Side-chain replacements in a minibinder against a Bacillales NUDIX protein

The target was a NUDIX domain-containing protein from Bacillales: MNFPVSIKGIIIREDNVLLLKNERNEWELPGGRLEKGEAPQKCLIREIKEELNIDCTVKQLVDTWVYEVLPGKQVFIVIYYCECDDFSQLKISEEHVEYGWVSLSKLKQSQIPEGYLNSIFKVI

The starting binder, our first baseline, was: NPLSFEEIMEEFYEIMVEQGVNPKEMTKEELEKRFDEVIKELEEKGDEDLASFFKVLKEVVLQFHDQ

Predicted complex (target, then binder):
Amino acid sequence: MNFPVSIKGIIIREDNVLLLKNERNEWELPGGRLEKGEAPQKCLIREIKEELNIDCTVKQLVDTWVYEVLPGKQVFIVIYYCECDDFSQLKISEEHVEYGWVSLSKLKQSQIPEGYLNSIFKVI
Amino acid sequence: NPLSFEEIMEEFYEIMVEQGVNPKEMTKEELEKRFDEVIKELEEKGDEDLASFFKVLKEVVLQFHDQ
């Protein structure tokens, strides 16, 4: 049995969280699908590098939830806190429409799935 | 409606027990050892999808054991 798994990272800088906007016009945490044989921390480092061109350290596991992307289409979301010391090379890949440093105070007004919102507030 | 964490753990309980991981009957230390043994066995058999899934389950189960 193979349940789809995505590993996501919370990166915070000065009361802002780093988010990516997907094709559904929703904000999401950076990260992506777990690949065969891959450990979750390695998956997250790889995905963040691919998506944003930054090098992060994976810290504690924060939360999990199941996101129903479409009716009957579920993904197991596993969320870690991440630290990054250098954002100077930050560059979004073609996989996403845009990125943003979104203020924690404005997150509840943002178009972001509740699971990501809940997880972010567990860190702060 | 998304599944709750308990529902996810109940859904995955049988697959864990089939591989010899018993989260309801083991201490955290026993689980860590057993997960590592099972992951190694799955990798040796070439079952890379299930191996990576158990690496994730290990992290989740150990984080939330006794909660």

Every structure and effect described here came from computational prediction, not from measurement.

We begin with F53W+F64L, both in the binder's third helix. F53 lay against target F3 and V5, and F64 against target L61. The pair was predicted to be very harmful, and the binder could no longer be placed reliably. Tryptophan may have been too bulky for its site, though either replacement could have been responsible.

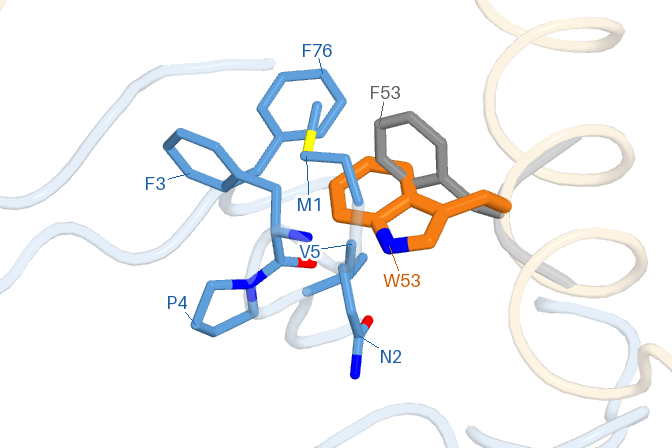
F53W laid onto the baseline pose, with the old side chain gray, the new one orange, and target residues, including F3, V5 and F76, blue. Throughout, dashed lines are the polar contacts of just the one model drawn; the discussion ignores those that don't recur across predictions.

The second step was D49A+V56I, in the same helix. D49 touched target K36, while V56 sat among target V5, L34 and P40. This too was predicted to be very harmful, leaving no trustworthy arrangement of the complex. Losing an acid beside a lysine could have mattered, as could crowding a small hydrophobic site.

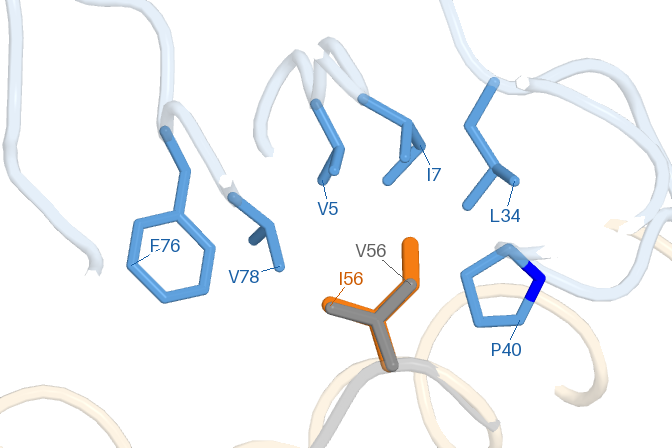
V56I overlaid on the baseline pose, near target V5, L34 and P40.

Next, D49A+V56A revisited those contacts, with a smaller residue facing target V5, L34 and P40. The predicted effect was severely harmful, again without a dependable pose. Alanine might have left a cavity, but because both steps included D49A, neither isolated position 56.

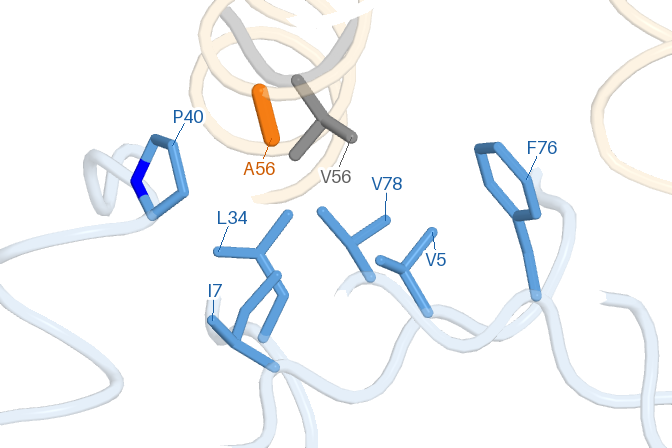
V56A overlaid on the baseline pose, near target V5, L34 and P40.

In the binder's first helix, I15Y replaced an isoleucine that rested on target M1. On its own it was predicted to be very harmful. No convincing pose emerged, so we can only infer that a large ring with a hydroxyl suited this spot less well than a compact aliphatic group.

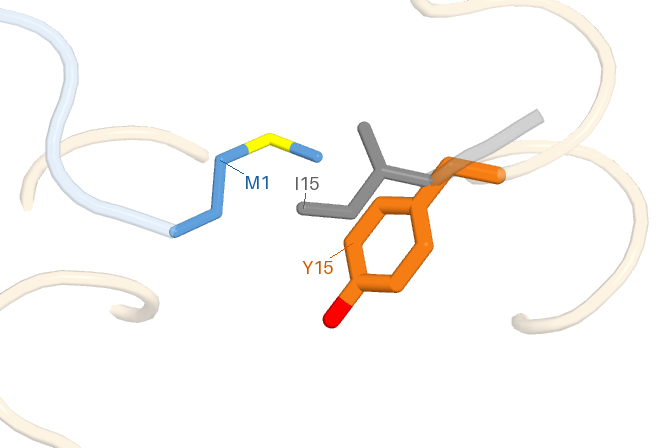
I15Y beside target M1.

The fifth step was E48S+F53H. Binder E48 leaned on target K36 and shared a backbone-to-backbone hydrogen bond with target G37, while binder F53 covered target F3 and V5. The combination came out as very harmful in the prediction, with the binder's placement uncertain. Histidine was perhaps too polar for those neighbors, although the serine may also have contributed.

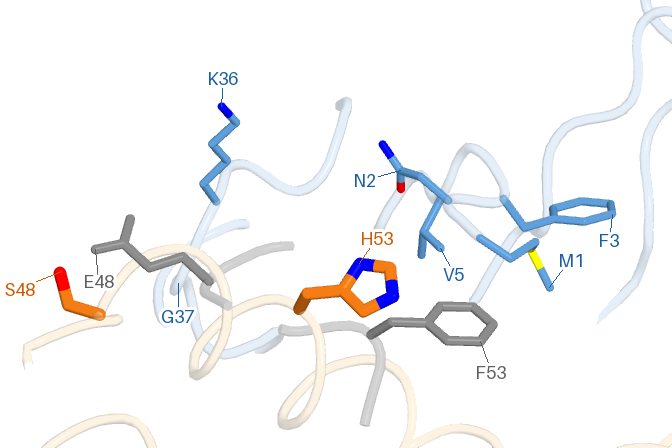
E48S+F53H overlaid on the baseline pose, with target F3, V5, K36 and G37.

Then came K55M, in the third helix. The lysine touched target A39 and hydrogen-bonded to the backbone of target G37. This replacement was predicted to be very helpful, and it entered the baseline. Methionine kept the contact with target A39 and gave up the hydrogen bond. Farther away, binder P2 met target E68, the backbone of binder L3 bonded to target Q74, and binder F5 reached target W65, while binder I8 left target F76. Plausibly, holding a charge against this target loop had cost more than the hydrogen bond repaid, and removing it let the whole binder settle differently.

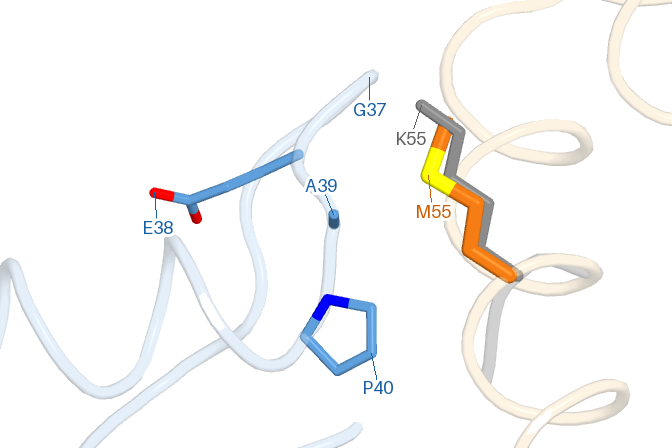
K55M beside target G37, E38, A39 and P40.

On that baseline, F12V shortened a first-helix residue whose ring spanned target M1, F3 and F76. The prediction was that this was very harmful. Valine made no lasting contact with the target. Binder L3 also lost its bond to target Q74, and binder V56 lost touch with target L34. New hydrogen bonds from binder S52 to the backbone of target E35, G37 and E38 did not compensate, suggesting that the ring was an important hydrophobic anchor.

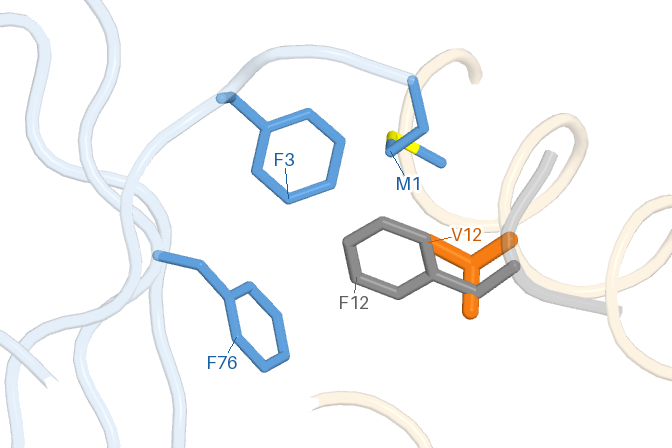
F12V facing target M1, F3 and F76.

The eighth step, E48L+Q63H, changed both ends of the third helix. E48 still touched target K36 and bonded to target G37, and Q63 lay against target L61 while hydrogen-bonding to its backbone. Together the replacements were predicted to be helpful, and both were carried forward. Leucine preserved the contacts at position 48, as a bond between backbones needs no particular side chain. Histidine stayed against target L61 without the hydrogen bond. Binder V60 gained target V78, and binder F64 slipped off target L61. The helix may have seated better on the target's strands, but neither replacement can take the credit alone.

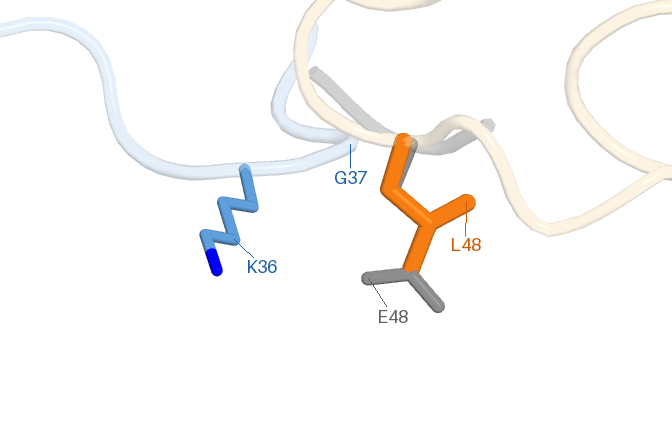
E48L beside target K36 and G37.

I15L+F64Y followed. Binder I15 rested on target M1, and binder F64 now only grazed target T64. The pair was predicted to be harmless but brought no gain, so the baseline stood. Leucine kept the contact with target M1, and tyrosine merely brushed target D63 and T64. Position 15 apparently accepted another aliphatic residue of the same size, although it had not accepted tyrosine.

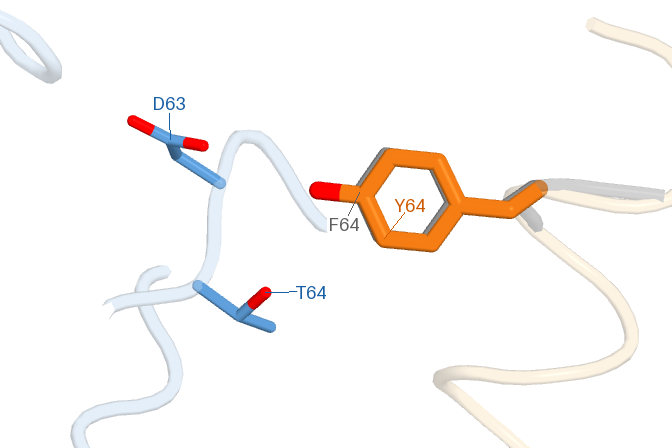
F64Y near target D63 and T64.

The tenth step, F12M+F64Q, exchanged the binder ring spanning target M1, F3 and F76 and the one skimming target T64. A strongly harmful effect was predicted. Methionine retained only target F76, glutamine found no stable partner, and binder V60 lost target V78. Given the earlier valine result, reduced coverage at position 12 seemed the likelier cause.

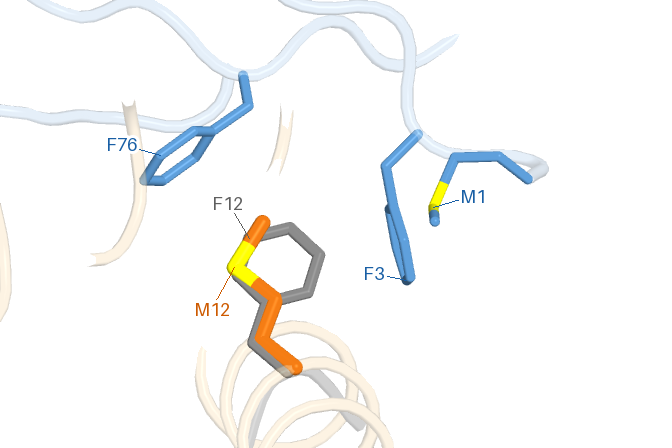
F12M facing target M1, F3 and F76.

Next was F5E+M55A. Binder F5, in the first helix, lay on target W65 and V66, and binder M55 on target A39. This step was predicted to be harmless, with no real advantage, and was not kept. Glutamate still touched target V66, and alanine just reached target P40. Meanwhile binder H63 bonded to the backbone of target L61, and binder F64 returned to that residue. Unless these effects offset one another, the earlier benefit at position 55 probably owed more to removing lysine than to adding methionine.

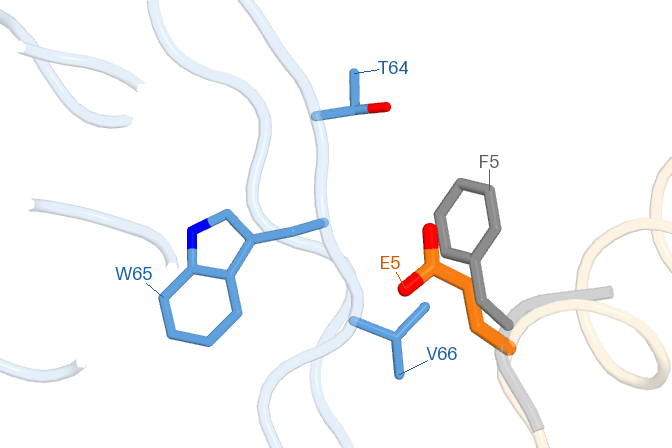
F5E beside target T64, W65 and V66.

L3M altered the binder's opening loop, where the backbone of L3 hydrogen-bonded to target Q74. In the prediction it was harmless, leaving the baseline unchanged. The bond survived, although binder M9 lost contact with target F76. An interaction made through the backbone presumably cared little about so similar a side chain.

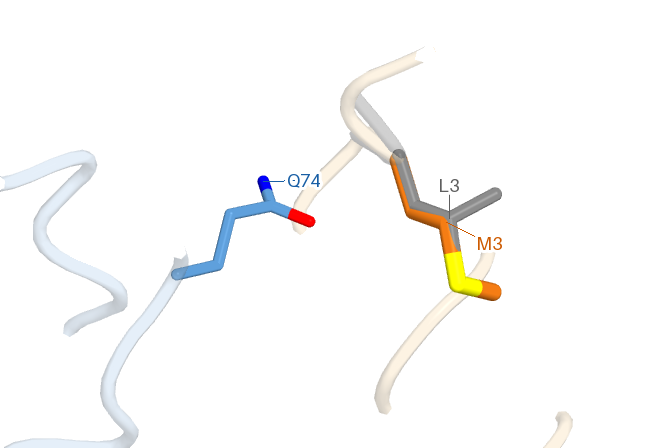
L3M beside target Q74.

The thirteenth step was F12L+E59K. Binder F12 covered target M1, F3 and F76, and binder E59, in the third helix, hydrogen-bonded to target Q41 and Y80. The result was predicted to be very harmful. Leucine held target F3 and F76 but missed M1, and lysine hovered near the glutamate's former partners without bonding. Binder M9 and V60 both left target F76, while binder S52 gained a bond to the backbone of target G37. Lysine cannot accept hydrogen bonds as a carboxylate does, so both polar pairing and hydrophobic coverage may have suffered.

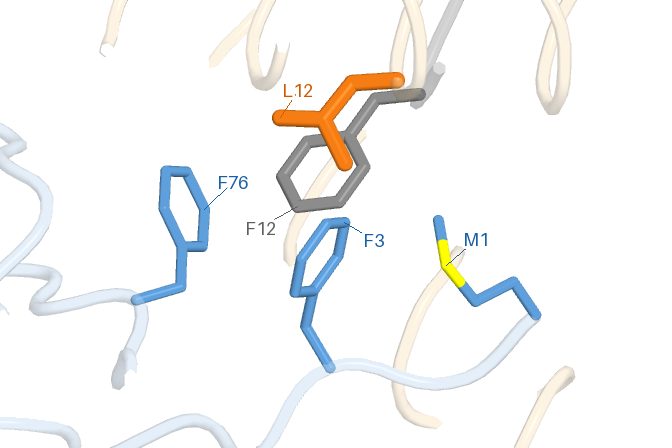
F12L facing target M1, F3 and F76.

Back in the opening loop, P2V replaced a proline that sat against target E68 and Q74. It was predicted to be harmful. Valine lay on target W65 instead, and the bond from binder L3 to target Q74 disappeared. Binder F5 lost target V66, and target F3 traded binder I8 for binder F53. Proline's rigidity had probably helped hold the loop in position.

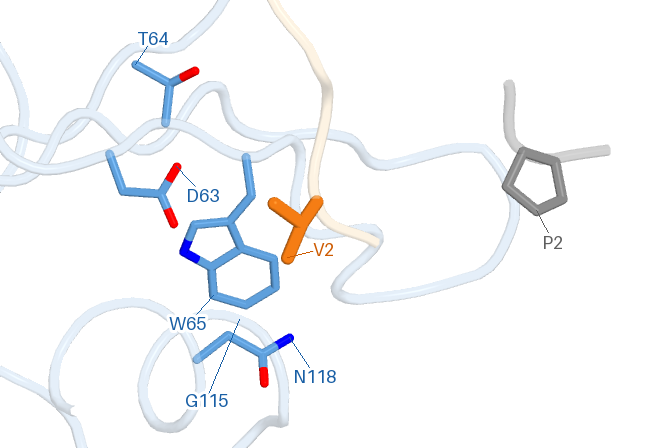
P2V, with the old binder laid onto the new pose, near target D63, T64 and W65.

L3R+F5Y involved the same region, where binder L3 bonded through its backbone to target Q74 and binder F5 touched target W65 and V66. The prediction marked this pair as harmful. Arginine lay on target V66 and hydrogen-bonded to target Q74, while tyrosine moved to target T64. Binder P2 left target E68 for W65, binder I8 left target F3 for W65 and F76, and binder M9 lost target F76. This end of the binder seemed to have shifted into a less favorable arrangement, despite its new contacts.

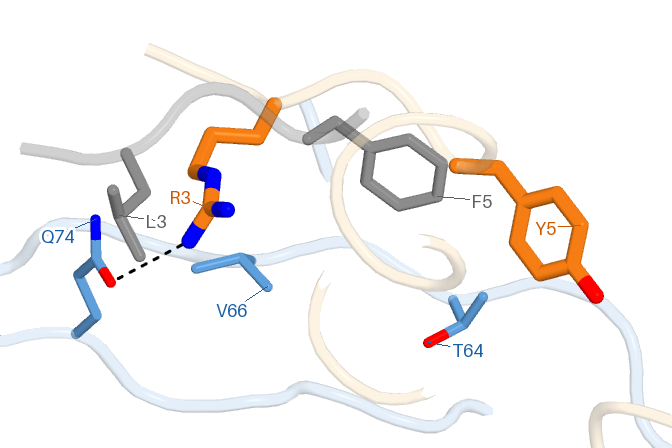
L3R+F5Y, with the old binder laid onto the new pose, near target T64, V66 and Q74.

The sixteenth step, D49S+E59R, replaced two binder acids: D49, against target K36, and E59, bonded to target Q41 and Y80. It was predicted to be highly harmful. Serine scarcely reached target K36, and arginine made only glancing contact with target Q41, L61 and Y80. The binder's opening loop also shifted, losing its hold on target E68 and Q74. As with lysine, a basic residue at position 59 failed to reproduce the glutamate's bonds, which likely explained part of the damage.

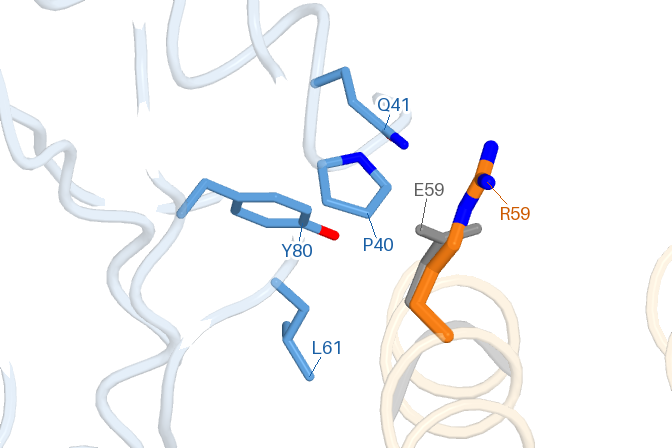
E59R near target P40, Q41, L61 and Y80.

L48E+V56I restored the original glutamate beside target K36 and G37 and enlarged the valine nestled among target V5, L34 and P40. The predicted outcome was very harmful. Glutamate kept the backbone bond to target G37 but no longer rested on K36. Isoleucine touched target I7, P40 and V78, leaving V5 and L34, and binder S52 also lost target L34. The extra bulk may have displaced the helix, though its effect could not be separated from the reversal at position 48.

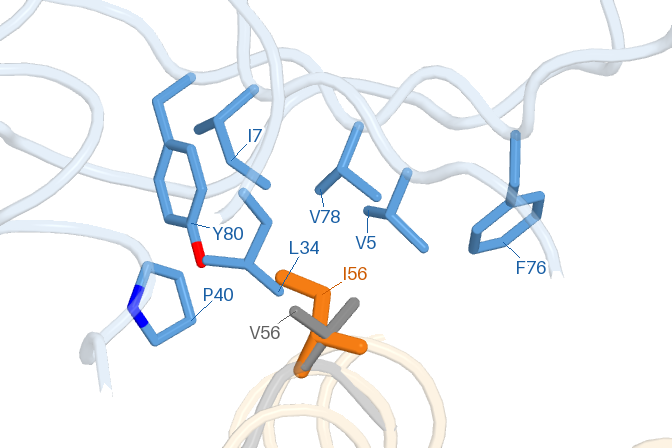
V56I among target V5, I7, L34, P40 and V78.

In I8T+E59R, the binder's isoleucine had been touching target F3 and V66, and its glutamate bonding to target Q41 and Y80. This combination was predicted to be very harmful as well. Threonine kept the same neighbors, whereas arginine again formed neither hydrogen bond. That pointed toward position 59, although a polar threonine on a hydrophobic surface could have carried its own cost.

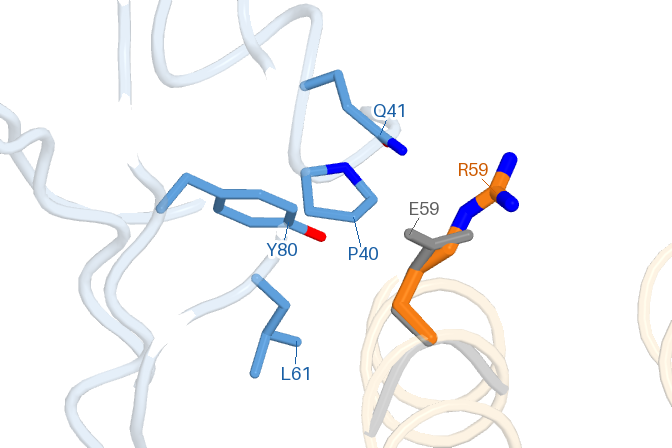
E59R beside target Q41 and Y80, with P40 and L61 nearby.

The nineteenth step was F64Y alone, at a binder position that lightly brushed target T64. It was predicted to be harmless, essentially level with the baseline, and was not adopted. Tyrosine only skirted target D63 and T64, suggesting that the added hydroxyl had little to do at this edge of the interface.

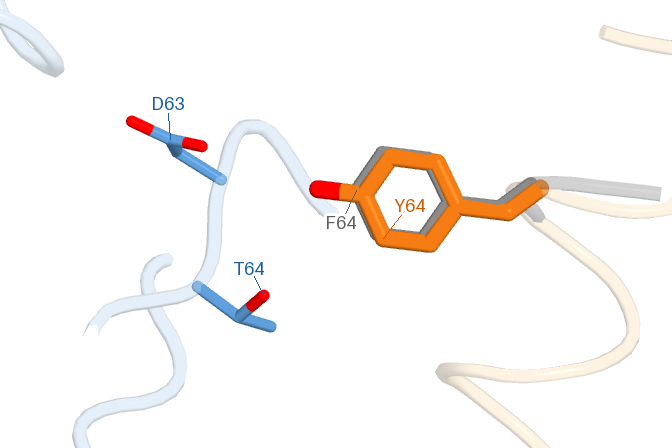
F64Y beside target D63 and T64.

The best design was therefore E48L+K55M+Q63H, predicted to be far better than the start and modelled with a confident interface: NPLSFEEIMEEFYEIMVEQGVNPKEMTKEELEKRFDEVIKELEEKGDLDLASFFMVLKEVVLHFHDQ

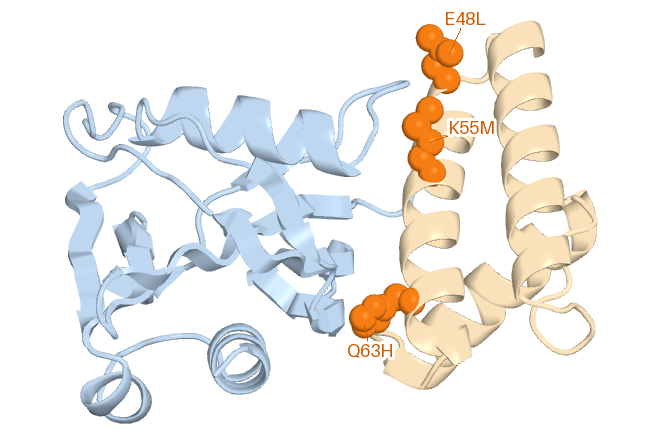
The final complex, with the target pale blue, the binder pale orange, and the side chains changed by E48L+K55M+Q63H as orange spheres.

So what did this target want from a binder? The predictions favored hydrophobic coverage of the patch formed by target M1, F3, V5 and F76. The clearest anchor was binder F12: valine alone was very harmful there, and methionine and leucine covered less in pairs that fared badly. Nearby, the favored binder residues were isoleucine or leucine at 15, rather than tyrosine, and, on evidence from paired replacements only, phenylalanine at 53 and valine at 56.

Along the target loop from K36 to A39, the predictions favored an uncharged residue such as methionine over lysine at binder position 55. The best design also had leucine at 48, which arrived together with histidine at 63, and kept aspartate at 49. Glutamate at binder position 59 supplied the hydrogen bonds to target Q41 and Y80, and every pair that put a positive charge there was predicted to be very harmful.

Finally, the predictions favored keeping binder P2 and the backbone bond from binder position 3 to target Q74, and avoiding replacements that rearranged that loop. Methionine at 3 and tyrosine at 64 were tolerated, so the clearest room for variation lay where the binder's side chains had little contact with the target.